How do you grip a protein surface that mixes exposed charges with oily patches? This site on a Comamonas 4-alpha-L-fucosyltransferase poses that problem, with arginines, lysines and acids scattered among aromatic rings and prolines. A binder has to cover the nonpolar parts while leaving the charges either a partner or access to water.

The target: MNTDIMRVEFSHHIDASEADAEGFYEYYYEYDIYRFTLGGLSLVVRSYSDTWEQASVLRLEEAGKSRPLQPKDLKMPLVQQAREHLQSLGKQELRWFNPRHARYDPL

The starting design, an 86-residue minibinder: QNLSEVRRFSNVSEFLRAFLRFLRGGVPFRVRLFSEEDGFRLVVDVDASRLSKEERRDIREAIRDYVELFGSEFIKEIEVEFYESQ

Structure prediction before any mutation:
Amino acid sequence: MNTDIMRVEFSHHIDASEADAEGFYEYYYEYDIYRFTLGGLSLVVRSYSDTWEQASVLRLEEAGKSRPLQPKDLKMPLVQQAREHLQSLGKQELRWFNPRHARYDPL
Amino acid sequence: QNLSEVRRFSNVSEFLRAFLRFLRGGVPFRVRLFSEEDGFRLVVDVDASRLSKEERRDIREAIRDYVELFGSEFIKEIEVEFYESQ
């Protein structure tokens, strides 16, 4: 059966240091990963729990290989449909990982 | 820029050179590399004296995203530490 429907996969993660002797964490980050798949191509997005209205597009994946996005990728159907889905969840501040510098660019 | 600038690297030295370029233009930093049993541990010390809490998270996560994408063959552990200059 062939379909043009984007698949959405969701997972929840905690990335934390070990607690010290007093029970404090050096860092504690809680976030969701969304994986959007259309036509064999996947888009990976991360959204932190304490800034839940924000999401960062991290990379594209195809056949087990990953690559960063380029500016021209932002208009592809997968990215546009993922953007619409994220906005329907209330995620209005969308950014993307641009490997040219150590920060995220507005989408 | 084209995809060739983000190609897979042949060794940790080539990765590190590209990684330092990725960090340039941001805040002051120091990179330390340690040999471990099954690869390398990378420690990035970032001067956070002018960074908000959110900016610290963004920098830490951008560094980790870069290493995951381009450095996972060599770097088995990554730590980002912040210090305040003075």
């Amino acid at each position: 059966m062939n379909t043009d429907i984007m698949r959405v996969e969701f997972s929840h993660h905690i990335d934390a240091s070990e607690a010290d002797a007093e029970g404090f964490y050096e860092y504690y980050y809680e976030y969701d990963i969304y994986r959007f798949t259309l036509g064999g191509l996947s888009l990976v997005v991360r959204s932190y729990s304490d800034t839940w209205e924000q999401a960062s597009v991290l990379r594209l994946e195809e056949a087990g290989k990953s690559r960063p996005l380029q500016p021209k990728d932002l208009k592809m159907p997968l990215v546009q449909q993922a953007r619409e889905h994220l906005q329907s969840l209330g995620k209005q501040e969308l950014r993307w990982f641009n490997p040219r510098h150590a920060r995220y660019d507005p989408l | 820029q084209n995809l060739s600038e983000v190609r897979r690297f042949s060794n940790v030295s080539e990765f590190l050179r590209a990684f330092l370029r990725f960090l340039r233009g941001g805040v002051p930093f120091r990179v330390r590399l340690f040999s471990e049993e099954d690869g390398f541990r990378l420690v990035v010390d970032v001067d956070a004296s002018r960074l908000s809490k959110e900016e610290r998270r963004d920098i830490r996560e951008a560094i980790r995203d870069y290493v995951e994408l381009f450095g996972s063959e060599f770097i088995k552990e990554i730590e980002v530490e912040f210090y305040e200059s003075q």

Every structure and outcome here is a model's prediction, untested by experiment. All substitutions are in the binder, which meets the target mainly through its second helix. Each mutant is built on, and compared with, the best design so far: the baseline.

What's the predicted binding outcome of E68V/F70E? On the second helix, E68 grazes the target's R59, while F70 rests on its P68 and P99. A large reduction. No reliable pose emerges, so there are no new contacts to read. Putting a charge against prolines is a plausible cause, but the substitutions can't be separated.

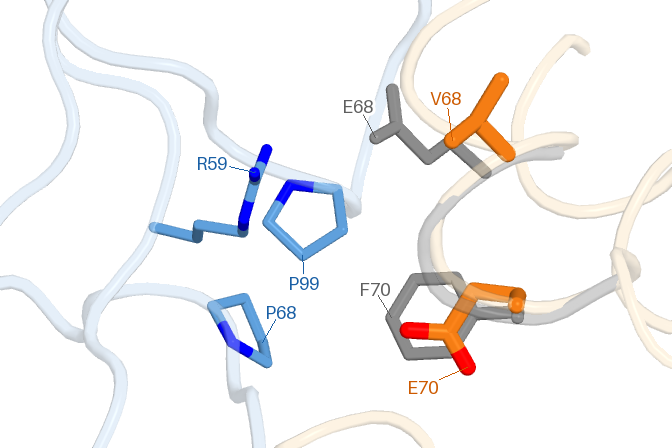
F70E and E68V laid onto the earlier pose near target R59, P68 and P99, with old side chains gray, new ones orange and target residues blue. Dashes in these pictures mark polar contacts in a single prediction; the discussion ignores those that don't recur across predictions.

A62L/E68F: keep or toss? A62, on the same helix, touches the target's A102 and Y104 and makes a backbone hydrogen bond to Y104; E68 only brushes R59. Keep; predicted binding improves, and this becomes the baseline. L62 retains that bond and also reaches the target's F97 and R103, while F68 lies against R59. Leucine probably fills spare room, and an aromatic ring suits arginine's flat, charged end. Either could be responsible.

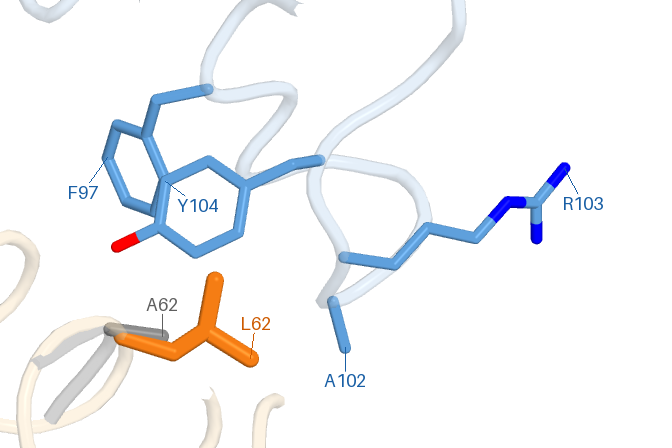
A62L beside target F97, A102, R103 and Y104.

Does binding get worse or better with L3F/S13N? L3, in the N-terminal loop, skims the target's E62, K65 and R67; S13, on the first helix, has no lasting contact. Better, the model predicts, so both carry forward. F3 settles against those residues plus the target's L41, L60, E61 and S66. N13 still makes no lasting contact, so the larger nonpolar surface of F3 is the likelier explanation.

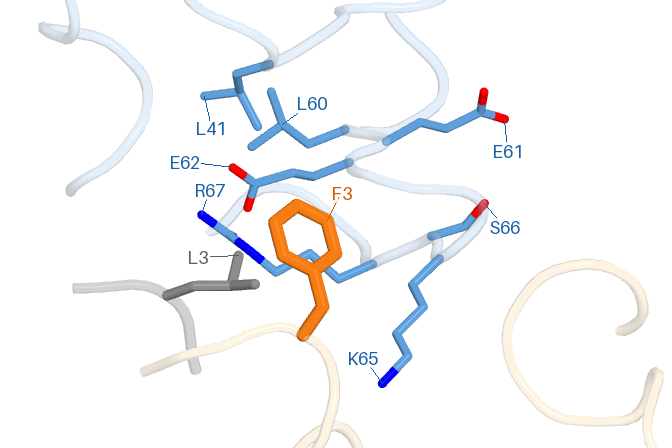
L3F, with the old binder laid onto the new pose, among target L41, L60, E61, E62, K65, S66 and R67.

What's the expected effect of R60F/L69V? R60 forms a salt bridge with the target's D15 and leans on Y29, while L69 nestles among its R59, S66, R67, P68 and F97. A large reduction in predicted binding. F60 keeps Y29 but cannot pair with D15, and the shorter V69 loses S66 and F97. Both the missing charge and the reduced reach may matter.

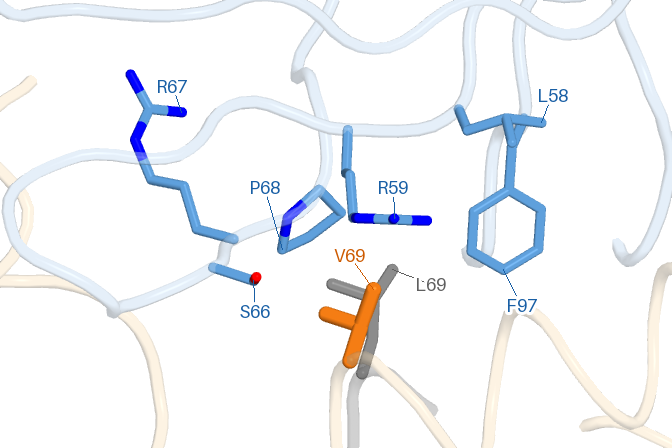
L69V near target L58, R59, S66, R67, P68 and F97.

Should we keep or toss G25K/F68Q? G25 sits in a loop with no stable target contact, and F68 covers the target's R59. Toss; computed binding worsens sharply. K25 gains a hydrogen bond to the backbone of target R100 and touches A102, but Q68 hardly meets R59. Losing the ring probably outweighs what the lysine adds.

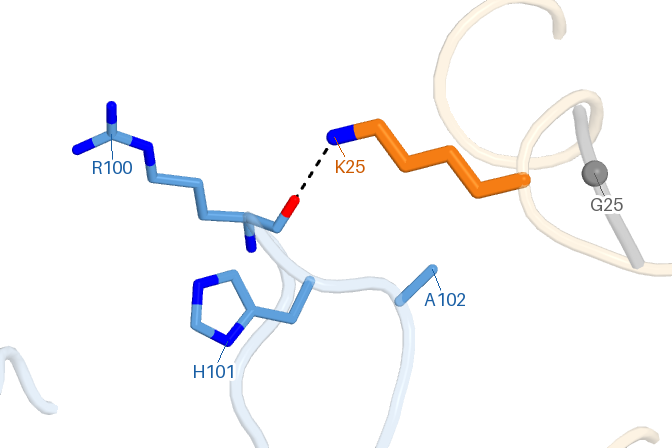
G25K beside target R100, H101 and A102.

Is D65E/F68E worse or better for binding? D65 pairs with the target's R46, hydrogen-bonds to Y104 and touches F97; F68 lies on R59. Much worse, by prediction. E65 keeps F97 but trades R46 and Y104 for a salt bridge to R59, and E68 makes no lasting contact. The binder's E61 and L62 also lose their backbone hydrogen bonds to Y104. A longer acid seems to miss aspartate's partners, though the lost ring may also contribute.

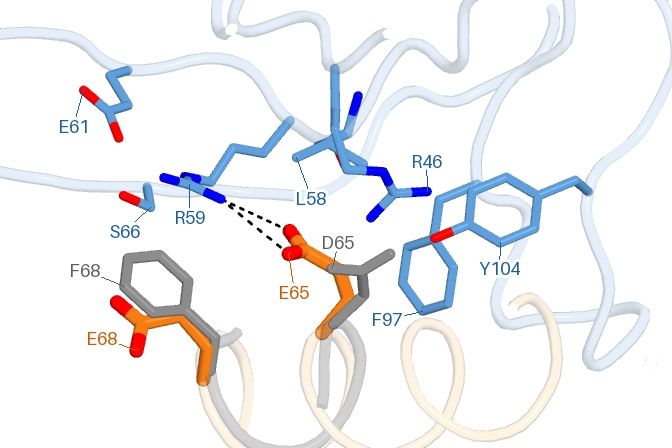
D65E and F68E among target R46, L58, R59, E61, S66, F97 and Y104.

What does the model make of E54L/D65S? E54, early in the second helix, grazes the target's Q54, while D65 engages its R46, F97 and Y104. A large reduction in predicted binding. L54 merely brushes the target's T51, and S65 retains only F97. The backbone bonds to Y104 disappear again, and the binder's Y66 leaves target P99. Aspartate's charge and reach plausibly hold this region together.

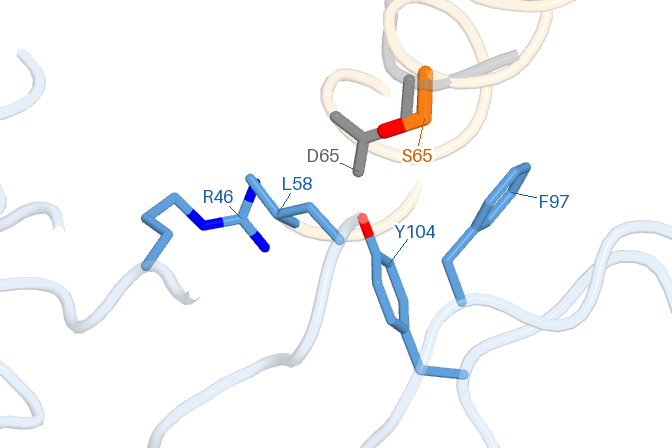
D65S near target R46, L58, F97 and Y104.

R57Y/D65E: keep or toss? R57 rests on the target's Y29 and Y48, pairs with D50 and hydrogen-bonds to T51; D65 links R46 and Y104. Toss; expected binding worsens. Y57 stays against both tyrosines and hydrogen-bonds to D50, but gives up the salt bridge and T51. E65 again switches to R59. The binder's K53 picks up D50, apparently without making up for these losses.

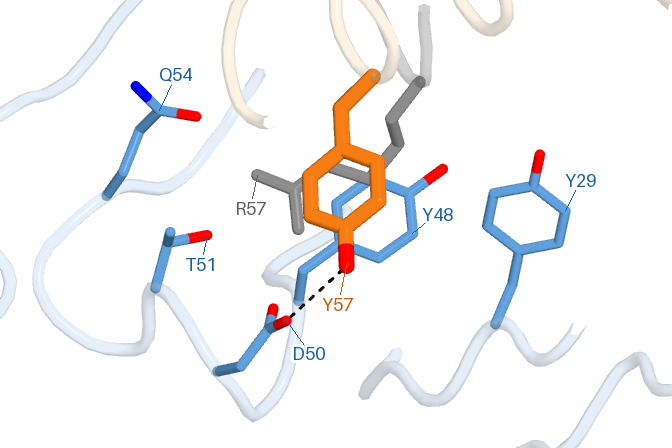
R57Y beside target Y29, Y48, D50, T51 and Q54.

Will binding be worse or better with E54H/D58E? E54 makes glancing contact with the target's Q54, and D58 forms a salt bridge with its R95. Most likely neither, according to the model, so the baseline stays. H54 has no persistent contact, while E58 preserves the bridge and touches the target's Y104. Position 58 appears to accept either length of acid.

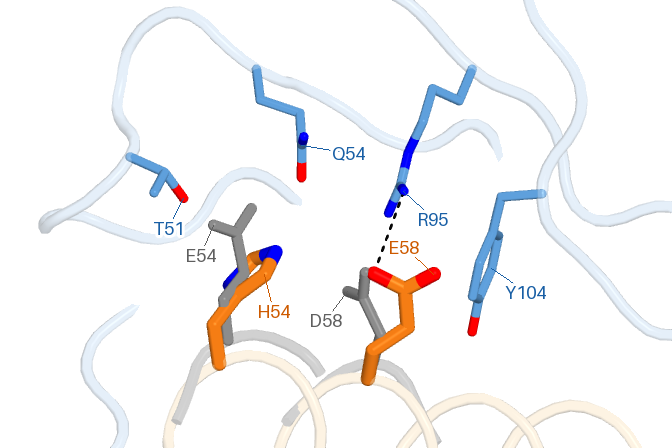
D58E and E54H near target T51, Q54, R95 and Y104.

What's the modelled outcome of E61R/F70M? The binder's E61 pairs with the target's R46 and hydrogen-bonds to Y48 and, through the backbone, Y104; F70 covers its P68 and P99. A large reduction in predicted binding, with no trustworthy pose. Arginine would face the like charge of R46, and methionine lacks a flat face for the prolines. Either might be to blame.

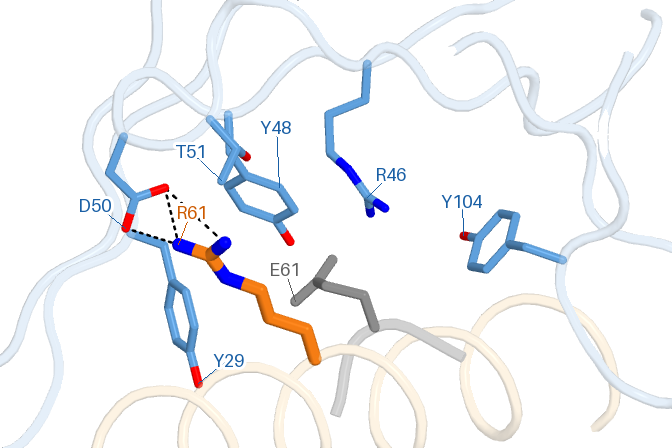
E61R near target Y29, R46, Y48, D50, T51 and Y104.

Is S4D/E61D one to keep or toss? S4, in the N-terminal loop, just reaches the target's K65, while the binder's E61 engages R46, Y48 and Y104. Keep; predicted binding improves, giving a new baseline. D4 forms a salt bridge with K65. D61 preserves the R46 bridge and Y48 hydrogen bond, and now rests against Y104 without the backbone bond. The added charge pair, the shorter acid or both may help.

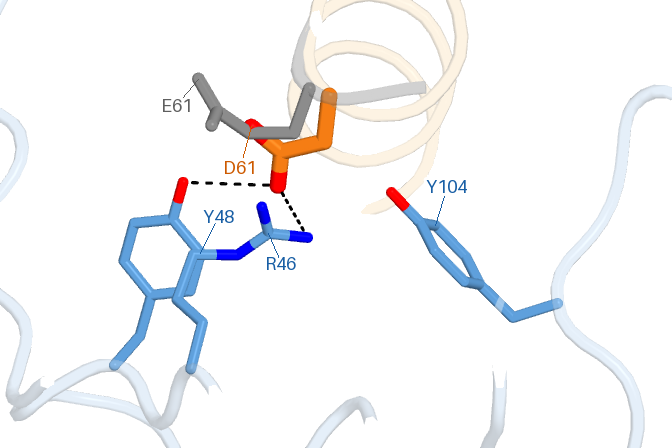
E61D beside target R46, Y48 and Y104.

Does N2D/G25K make binding worse or better? N2 brushes the target's R67 and K72, and G25 has no regular partner. Most likely neither, says the prediction, and the baseline stands. D2 pairs with K72 and K25 touches the target's A102, but an exposed salt bridge may add little in competition with water. That G25K is tolerated here also points to F68Q as the earlier problem.

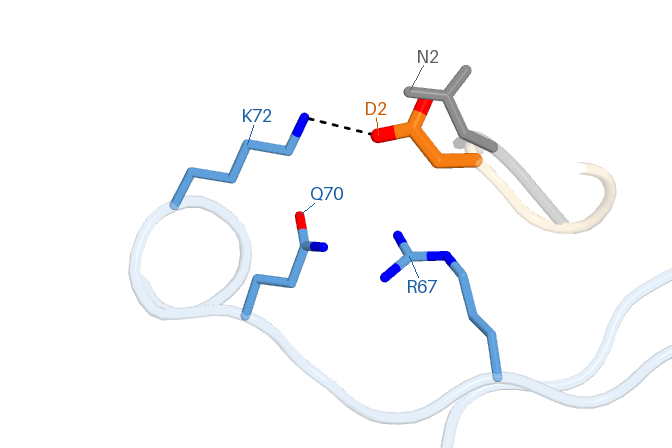
N2D near target R67, Q70 and K72.

What's the computed outcome of N2D/L69I? N2 lightly touches the target's R67 and K72, while L69 sits among R59, S66, R67, P68 and F97. No meaningful shift in predicted binding, so neither is adopted. D2 again pairs with K72, though close to the like charge of target D73. I69 loses S66 but, unlike valine, keeps F97, suggesting that reaching this ring matters.

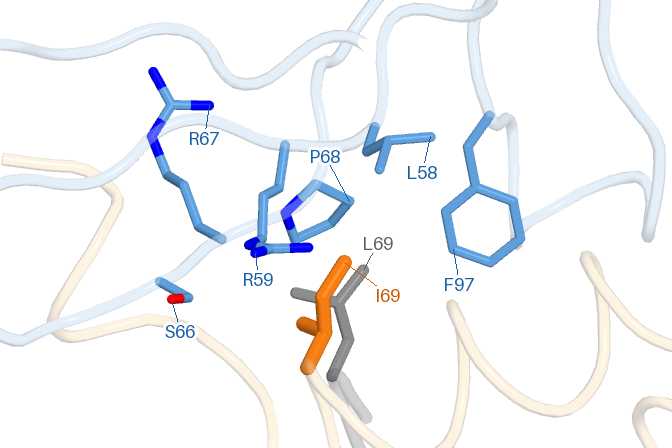
L69I among target L58, R59, S66, R67, P68 and F97.

Keep or toss R57K/F68L? R57 contacts the target's Y29, Y48, D50 and T51, and F68 lies against R59. Toss; modelled binding worsens greatly. K57 holds on to D50 and Y48 but loses Y29 and T51, while L68 still meets R59. Charge alone may not replace arginine's broad, hydrogen-bonding end, nor nonpolar bulk an aromatic ring.

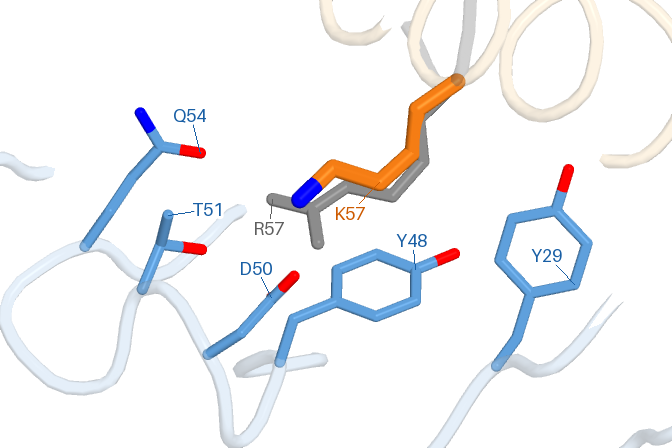
R57K beside target Y29, Y48, D50, T51 and Q54.

Is binding worse or better with R60M/F70M? R60 engages the target's D15 and Y29, while F70 rests on P68 and P99. Far worse, the model expects. M60 keeps only Y29, M70 has no lasting contact, and the binder's D4 loses its bridge to target K65. Flexible methionine seems to supply neither the charge nor the flat surface it replaces.

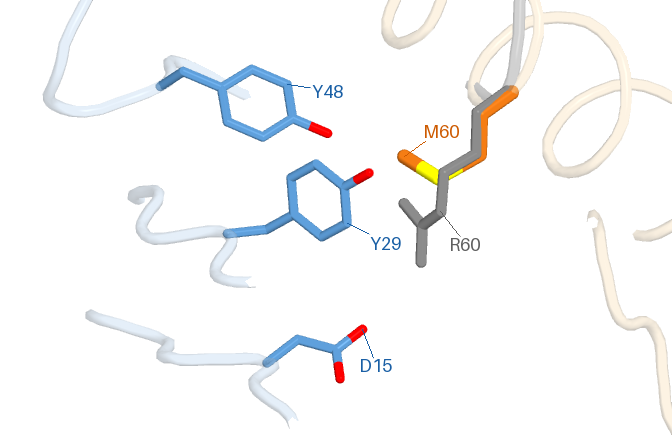
R60M near target D15, Y29 and Y48.

What's the predicted binding outcome of Q1R/F22N? Q1 grazes the target's L41 and R67; F22, on the first helix, lies across its F97, P99, H101 and A102. A reduction, so the baseline stays. R1 gains a salt bridge with target E62, but N22 only skims the loop, and the binder's Y66 loses P99. A small polar side chain probably leaves this patch poorly covered.

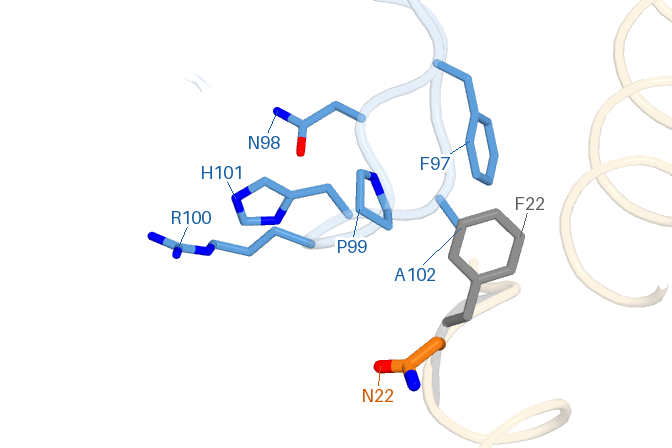
F22N beside target F97, N98, P99, R100, H101 and A102.

The best design overall carries L3F/S4D/S13N/E61D/A62L/E68F. Its predicted binding is far better than that of the start, with a confidently modelled interface.

Its sequence: QNFDEVRRFSNVNEFLRAFLRFLRGGVPFRVRLFSEEDGFRLVVDVDASRLSKEERRDIRDLIRDYVFLFGSEFIKEIEVEFYESQ

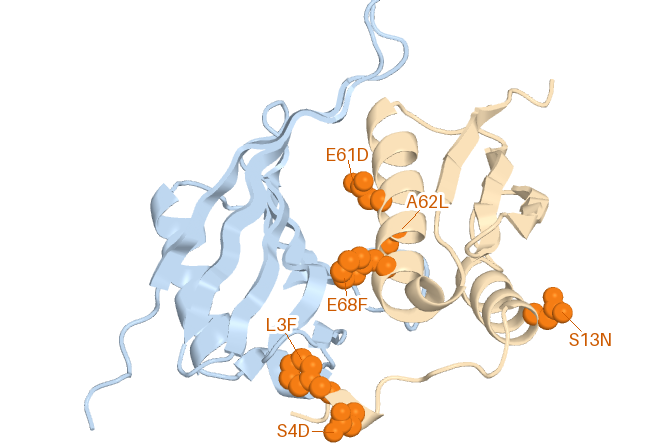
The final complex, with the target pale blue, the binder pale orange and side chains that differ from the start as orange spheres.

So what does this target want? With the caveat that substitutions came in pairs, the predictions favor a helix that matches its charges. Binder R57 and R60 meet the target's D50 and D15 while lying against its tyrosines. An acid at 58 meets R95, and aspartates at 61 and 65 share R46. In the N-terminal loop, D4 pairs with K65.

The favored nonpolar side chains are substantial ones: F22, L62, Y66 and F70 around the target's F97-to-Y104 loop, leucine or isoleucine at 69 reaching F97, F68 against R59, and F3 in the patch around L41 and L60. The predictions argue against removing the rings at 22, 68 or 70, replacing the arginines at 57 or 60, reversing the charge at 61, or lengthening or neutralizing D65. Extra contacts at the edge, from positions 2 and 25, bring no clear predicted gain.